An arginine, positively charged and able to donate hydrogen bonds, lies beside aromatic and small nonpolar side chains on the strands of prolactin-induced protein from the hedgehog Erinaceus europaeus. These strands, with neighboring loops and a bit of helix, form the site for a nanobody. All structures and outcomes here are computed predictions, untested by experiment.

Target: MDMEIQRELENQDEITLKGSLKTELKECMVAKVFLVSSYPMSGPFYYTYTTCLCEDSPKTFYWEFPVVRQVDIALVAKIISEENICTDAISVIPNKGNFTYIRRKLSPQ

Starting nanobody: QVQLQESGGGLVQPGGSLRLSCAASGTTIEDLAIGWYRQAPGKERELVASIWFDDSVYYAESVEGRFTISRDNVKNTLYLQMNSLKPEDTAMYYCRDWISQSWGQGTQVTVSS

The predicted pose of the binder on its target:
Amino acid sequence: MDMEIQRELENQDEITLKGSLKTELKECMVAKVFLVSSYPMSGPFYYTYTTCLCEDSPKTFYWEFPVVRQVDIALVAKIISEENICTDAISVIPNKGNFTYIRRKLSPQ
Amino acid sequence: QVQLQESGGGLVQPGGSLRLSCAASGTTIEDLAIGWYRQAPGKERELVASIWFDDSVYYAESVEGRFTISRDNVKNTLYLQMNSLKPEDTAMYYCRDWISQSWGQGTQVTVSS
Repeated sequence: MDMEIQRELENQDEITLKGSLKTELKECMVAKVFLVSSYPMSGPFYYTYTTCLCEDSPKTFYWEFPVVRQVDIALVAKIISEENICTDAISVIPNKGNFTYIRRKLSPQ
Repeated sequence: QVQLQESGGGLVQPGGSLRLSCAASGTTIEDLAIGWYRQAPGKERELVASIWFDDSVYYAESVEGRFTISRDNVKNTLYLQMNSLKPEDTAMYYCRDWISQSWGQGTQVTVSS
């Protein structure tokens, strides 16, 4: 899992957060990918992705949201049992590693 | 249904101590992060302390060295030990679970001569 943050140049306190997720398992998994924070954020922050994660098929996710105060955030990936997401492969729930995150501190500007 | 319930607040003299508790149900507080927040009248809520799944902790500069956050994962309960209390610590104290983003009802701490 990896996180890359880009700041907007147009004085709107907006940032673009790029999240990347891959598995080293040879099986597919359904991943729910979302952000959490130490303080309430604006609506775009809370958009949640659901995706099929397979070996050699890394996924990339984007959020754009304002940051108006210092805040701690985490990008979270949770493996779930949801049907019709991995249509081309059998999905599994691993015994371990079904919940992972990466932390960042964000500040205005 | 997630429920967080704070307790242990009260009136205390400067230099005194209090221990706050936050009992949680419907969520597992050890999964990611949970924290204590406070809100003084006319102010925004501010993060006071947080504890993460790996037991790493954060403290606001204004309370570092005086407050200690801890948890009991068996009881699913978060604690805040507050020592050397000052009048500026007077606030409503809340716990918040980061996964559920739920707040408790709050417990009042008043530090006054």

Numbering runs sequentially along each chain, without an antibody scheme. Mutated residues always belong to the nanobody, and the partners they contact belong to the target. Each variant is built on and compared with the working design, the best so far.

The first variant puts leucine in place of Arg96 and asparagine in place of Ile99. In CDR3, the arginine hydrogen-bonds to the backbone of target Ser37 and the isoleucine rests on target Phe99. The ranking is essentially unchanged, so the starting design stays. Leu96 only grazes Ser38, Asn99 meets Phe34 and Val36, and the nanobody shifts, perhaps offsetting lost contacts with new ones from CDR2.

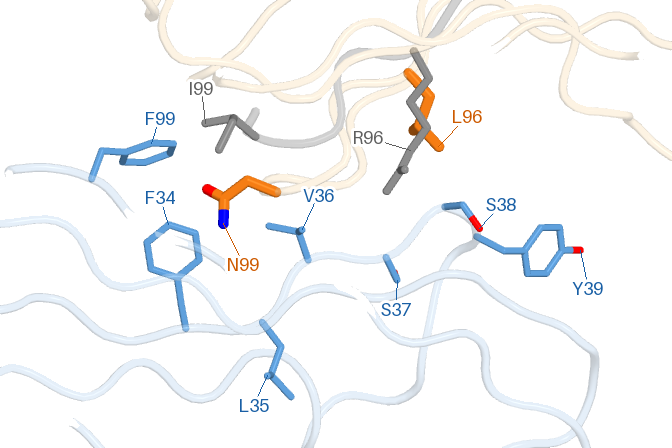
Leu96 and Asn99 near target Phe34, Val36 and Ser38, with old side chains gray, new ones orange and the target blue. Here and below, any dashes link polar atoms that lie close in one sampled model; a bond that most other predictions lack is treated as absent in the text.

Next come arginine in place of Trp52, tyrosine in place of Phe53 and valine in place of Ile99. The two CDR2 rings share target Tyr101, and Trp52 also covers Ala74 and Arg103. This variant ranks worse, with no reliable placement. A positive charge beside target Arg103 may be unwelcome.

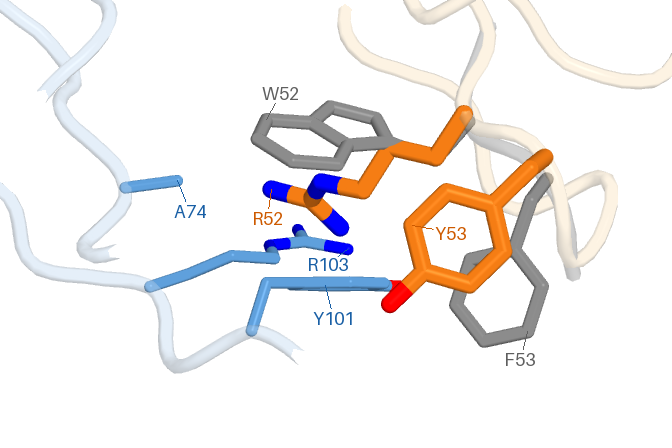
Arg52 and Tyr53, overlaid on the earlier pose, near target Ala74, Tyr101 and Arg103.

Isoleucine in place of Phe53, which lies on target Tyr101, is paired with tyrosine in place of Asp54, which brushes Arg103. The pair ranks worse and has no dependable pose. Losing the flat ring or the nearby negative charge could be responsible.

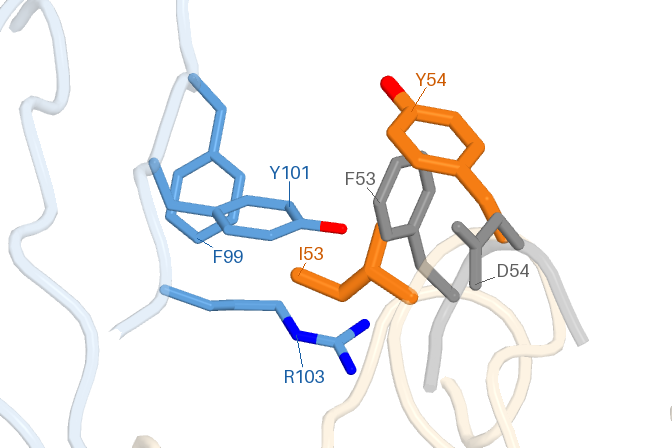
Ile53 and Tyr54, overlaid on the earlier pose, near target Phe99, Tyr101 and Arg103.

Another variant has glutamate in place of Trp52, asparagine in place of Asp54 and proline in place of Trp98. The first two positions face target Arg103, while Trp98 covers Ser37, Ser38 and Asp72. It ranks worse, and its position is uncertain, plausibly because two broad packing surfaces are gone.

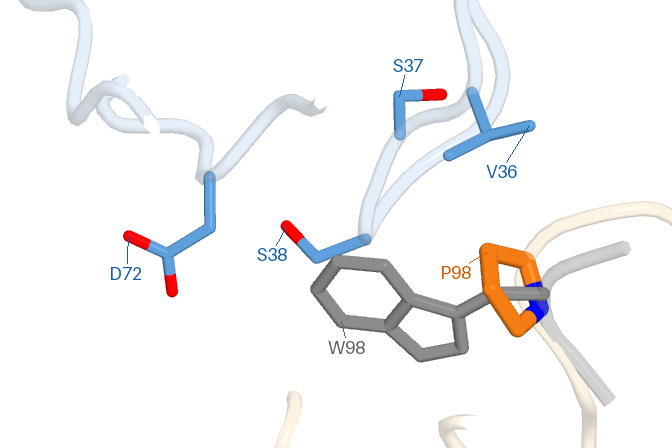
Pro98, overlaid on the earlier pose, near target Ser37, Ser38 and Asp72.

Valine in place of Leu32 shortens a CDR1 contact with target Tyr101, and aspartate in place of Arg96 reverses the charge facing Ser37. The result ranks worse. Without a trustworthy pose, the cause remains open.

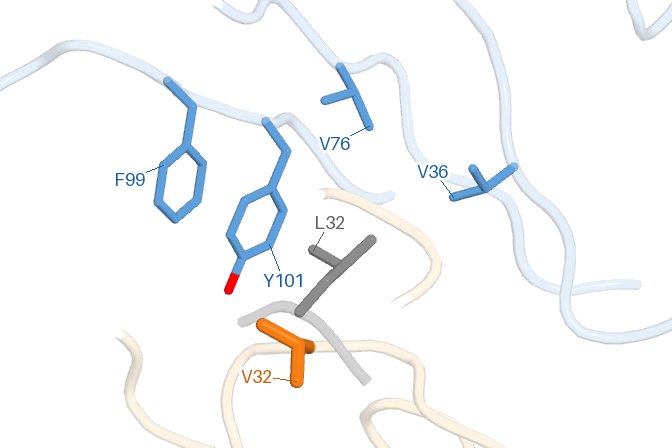
Val32 near target Val76, Phe99 and Tyr101.

With aspartate in place of Trp52 and leucine in place of Trp98, the rings against target Arg103 and Ser38 both change. This combination ranks worse and finds no convincing pose. Any attraction between aspartate and arginine apparently fails to replace the lost packing.

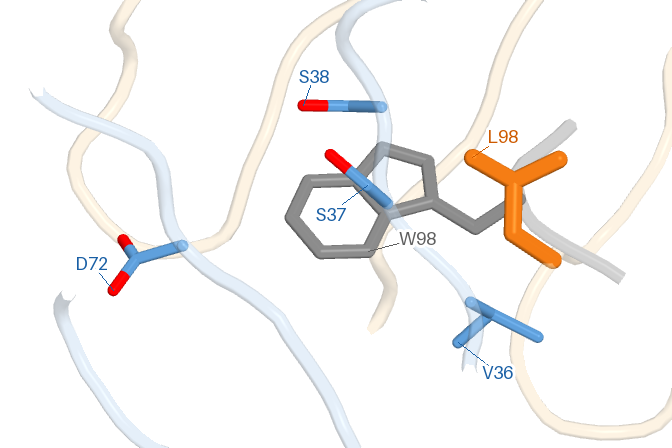
Leu98 near target Ser37, Ser38 and Asp72.

Isoleucine in place of Arg96, the partner of target Ser37, comes with alanine in place of Gln101, which leans on Tyr46. The variant ranks worse, without a settled pose. Since the first variant tolerates losing the arginine, the missing glutamine or isoleucine's branched shape may matter.

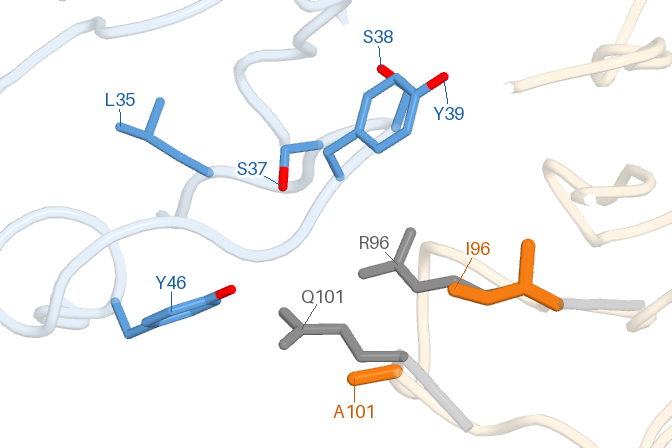
Ile96 and Ala101, overlaid on the earlier pose, near target Ser37 and Tyr46.

The next mutations are isoleucine in place of Thr28, which has no stable contact, and tryptophan in place of Phe53, on target Tyr101. This variant ranks far better and becomes the working design. Trp53 spreads over Ala74, Val76, Phe99 and Tyr101, while Ile28 makes no lasting contact. The larger ring probably suits this hydrophobic patch, although the mutations are not tested separately. Nearby, nanobody Trp98 gains target Val36, and Ile99 now lies on Phe34.

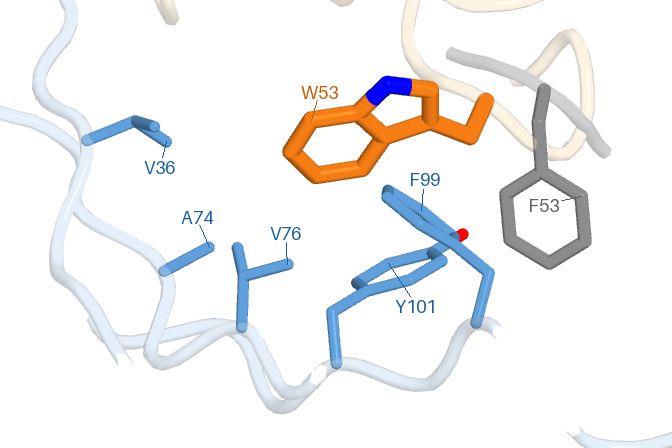
Trp53 near target Ala74, Val76, Phe99 and Tyr101.

Glutamine in place of Trp53 alters that patch's partner, alongside asparagine in place of Ser56 and tyrosine in place of Arg96, which hydrogen-bond to target Arg103 and Ser37 respectively. The trio ranks far worse and cannot be placed reliably. A polar amide is probably poor cover for the hydrophobic patch.

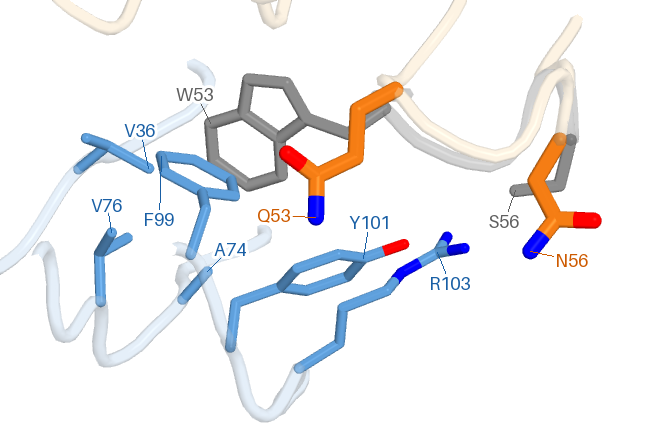
Gln53 and Asn56, overlaid on the earlier pose, near target Val76, Phe99, Tyr101 and Arg103.

Aspartate in place of Tyr58, a CDR2 residue without a regular partner, accompanies valine in place of Ile99, which touches target Phe34. The pair ranks better, and both are carried forward. Asp58 forms a salt bridge with target Arg103, whereas Val99 only skims Phe34 and Val36. Charge pairing is the likelier source of the gain.

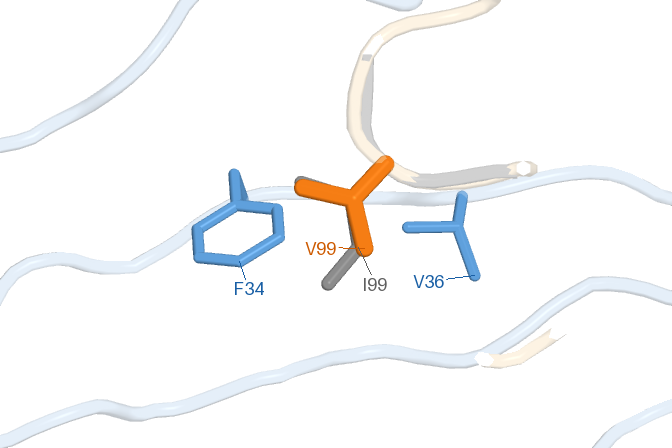
Val99 near target Phe34 and Val36.

Now phenylalanine goes in place of both Trp53, on the hydrophobic patch, and Trp98, on target Val36, Ser37 and Ser38, with tyrosine in place of the salt-bridging Asp58. The variant ranks far worse. Phe53 keeps the same partners, but Phe98 loses Val36 and the salt bridge disappears. Smaller rings and lost charge may both contribute.

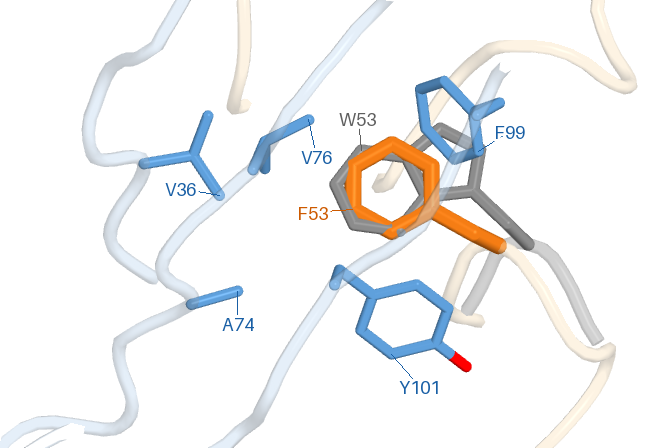
Phe53 near target Val36, Val76, Phe99 and Tyr101.

Proline in place of Arg96 and tyrosine in place of Gln101 change the partners of target Ser37 and Tyr46. Together they rank far worse. The new tyrosine hydrogen-bonds to Ser37 and the Tyr39 backbone and lies against Tyr39 and Pro40, while Pro96 has no persistent contact. These added contacts do not explain the decline; proline may strain the base of CDR3.

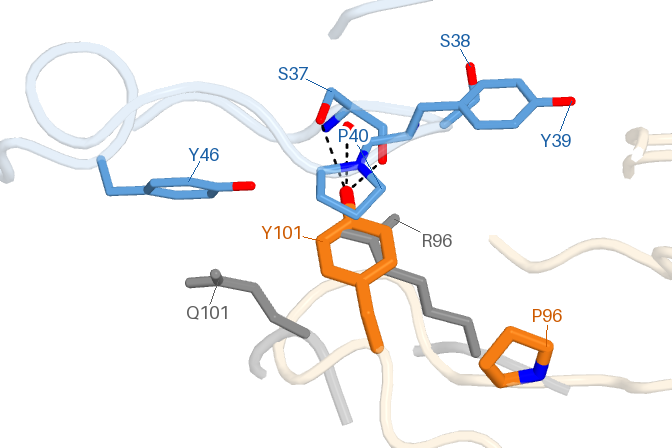
Pro96 and nanobody Tyr101 near target Ser37, Tyr39, Pro40 and Tyr46.

The following variant has alanine in place of Ser56, lysine in place of Arg96 and alanine in place of Val99. The first two hydrogen-bond to target Arg103 and Ser37, and the valine skims Phe34 and Val36. It ranks far worse. All three replacements make only glancing contact, so the lost hydrogen bonds may go uncompensated.

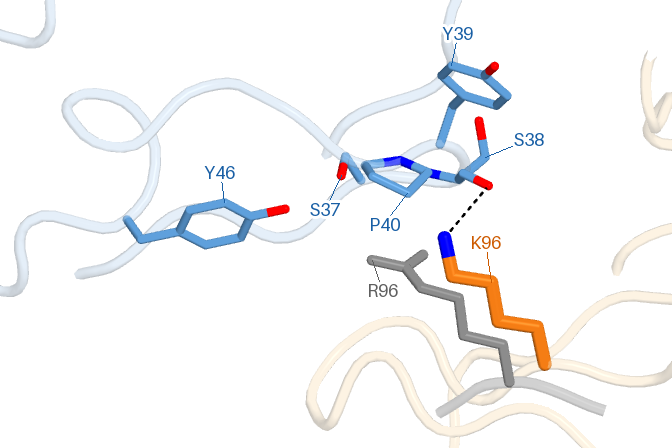
Lys96 near target Ser37, Ser38, Tyr39 and Pro40.

Phenylalanine in place of Trp52, now against target Asp72, Ala74 and Arg103, is combined with leucine in place of Trp98, over Val36 to Ser38. This ranks far worse, with no credible pose. Even hydrophobic replacements seem insufficient when both tryptophans shrink.

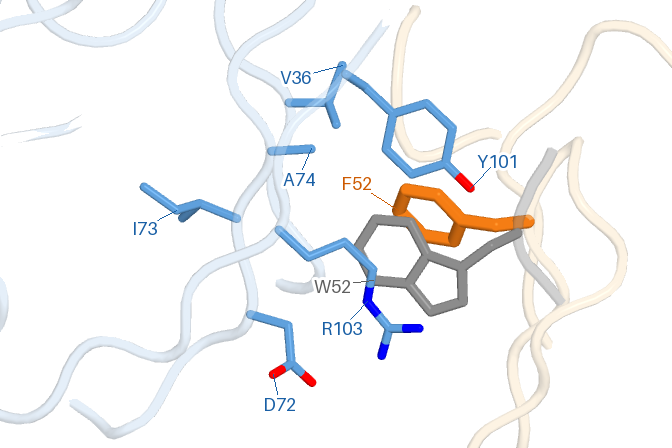
Phe52, overlaid on the earlier pose, near target Asp72, Ala74 and Arg103.

Leucine in place of Trp98 is then tried with glycine in place of Gln101, the residue against target Tyr46. The outcome ranks far worse. Leu98 retains only Ser38 and Gly101 has no steady partner, suggesting too little coverage by CDR3.

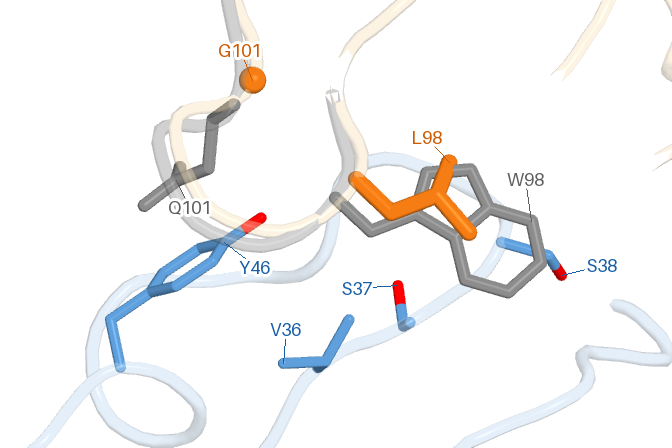
Leu98 and Gly101 near target Val36, Ser38 and Tyr46.

Serine in place of Glu30 and asparagine in place of Ser100 change positions without stable contacts, while tyrosine in place of Arg96 changes the partner of target Ser37. The variant ranks better and takes over as the working design. Tyr96 lies along Ser38, Tyr39 and Pro40, and the other two still lack partners. Packing against this loop probably outweighs the lost hydrogen bond. Tyr96 also appears in the variant with Gln53, where any benefit may be masked.

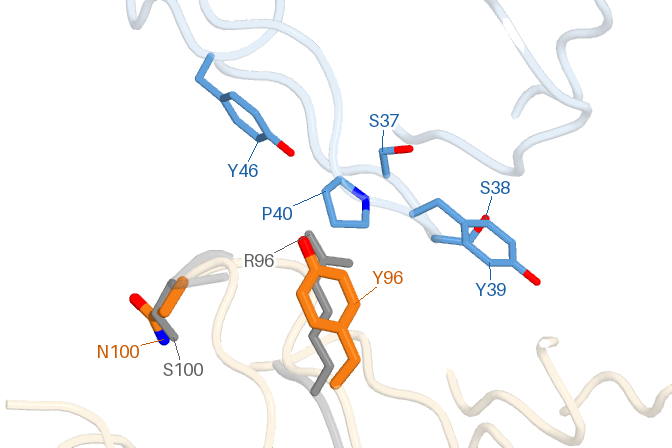
Tyr96 and Asn100 near target Ser38, Tyr39 and Pro40.

Arginine in place of Tyr96 and leucine in place of Trp98 replace the rings spanning target Val36 to Pro40. This variant ranks far worse. Arg96 regains its bond to Ser37, but Leu98 hardly reaches the surface, and framework residues Tyr37 and Leu47 lose contacts with target Tyr39. The rings may help seat the framework.

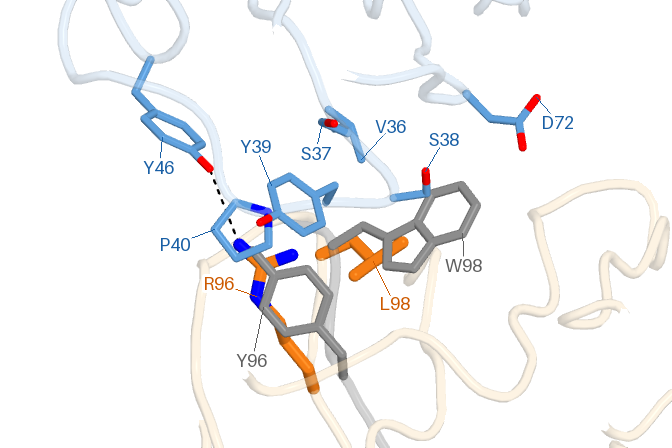
Arg96 and Leu98 near target Val36, Ser37, Ser38 and Tyr39.

Arginine in place of Tyr96, on the target loop, is also paired with phenylalanine in place of Trp53, on the hydrophobic patch. The pair ranks worse. Arg96 bonds to Ser37 and touches Pro40, Phe53 misses Val36 and Ala74, and nanobody Ser56 loses its bond to Arg103. Reduced aromatic coverage is a plausible cause.

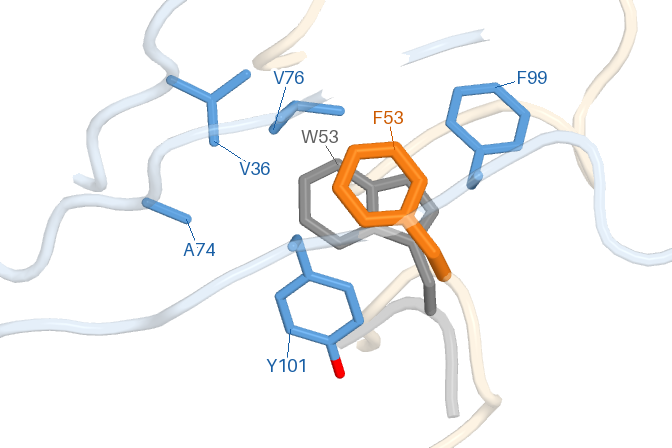
Phe53 near target Val36, Ala74, Val76, Phe99 and Tyr101.

Serine in place of Asp54, now hydrogen-bonded to target Tyr101, comes with asparagine in place of Trp98, over Val36 to Ser38. The variant ranks far worse. Ser54 scarcely meets Tyr101, and although Asn98 bonds to the Ser37 backbone, the framework loses hold of Tyr39. A hydrogen bond seems a poor exchange for the ring.

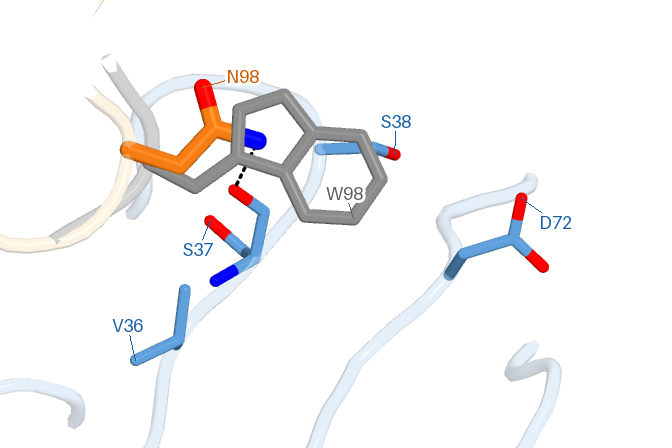
Asn98 near target Val36, Ser37 and Ser38.

The best design overall carries Ile28, Ser30, Trp53, Asp58, Tyr96, Val99 and Asn100. It ranks far better than the start, and its interface is predicted with confidence.

Final nanobody: QVQLQESGGGLVQPGGSLRLSCAASGTIISDLAIGWYRQAPGKERELVASIWWDDSVDYAESVEGRFTISRDNVKNTLYLQMNSLKPEDTAMYYCYDWVNQSWGQGTQVTVSS

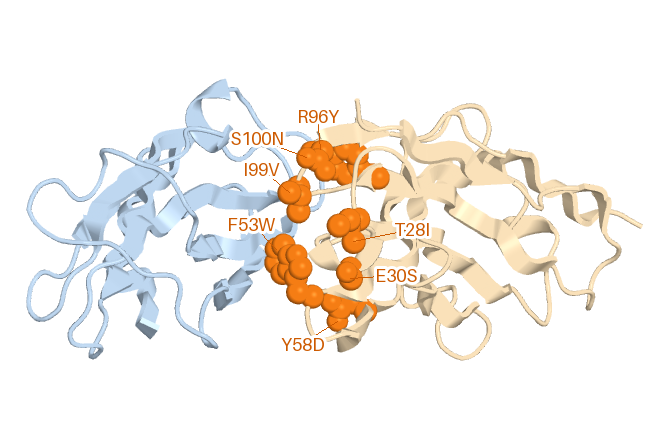
The final complex, with the target pale blue, the nanobody pale orange and side chains that differ from the start as orange spheres.

The predictions favor broad aromatic side chains on this target: nanobody Trp53 over the patch of Val36, Ala74, Val76, Phe99 and Tyr101, Trp52 against Asp72 and Arg103, Trp98 over Val36 to Ser38, and Tyr96 along Ser38 to Pro40. Around these rings they favor matched polar groups, with Asp58 and Ser56 engaging target Arg103, Asp54 bonding to target Tyr101, and Gln101 resting on target Tyr46. Framework Tyr37 and Leu47 hold the backbone of target Ser38 and Tyr39, and Trp103 covers Pro40, while position 99 appears more tolerant.

The predictions disfavor smaller or polar replacements for the tryptophans, proline at 96, and loss of the partners of target Arg103. Because every variant combines mutations, these preferences are inferences from recurring patterns.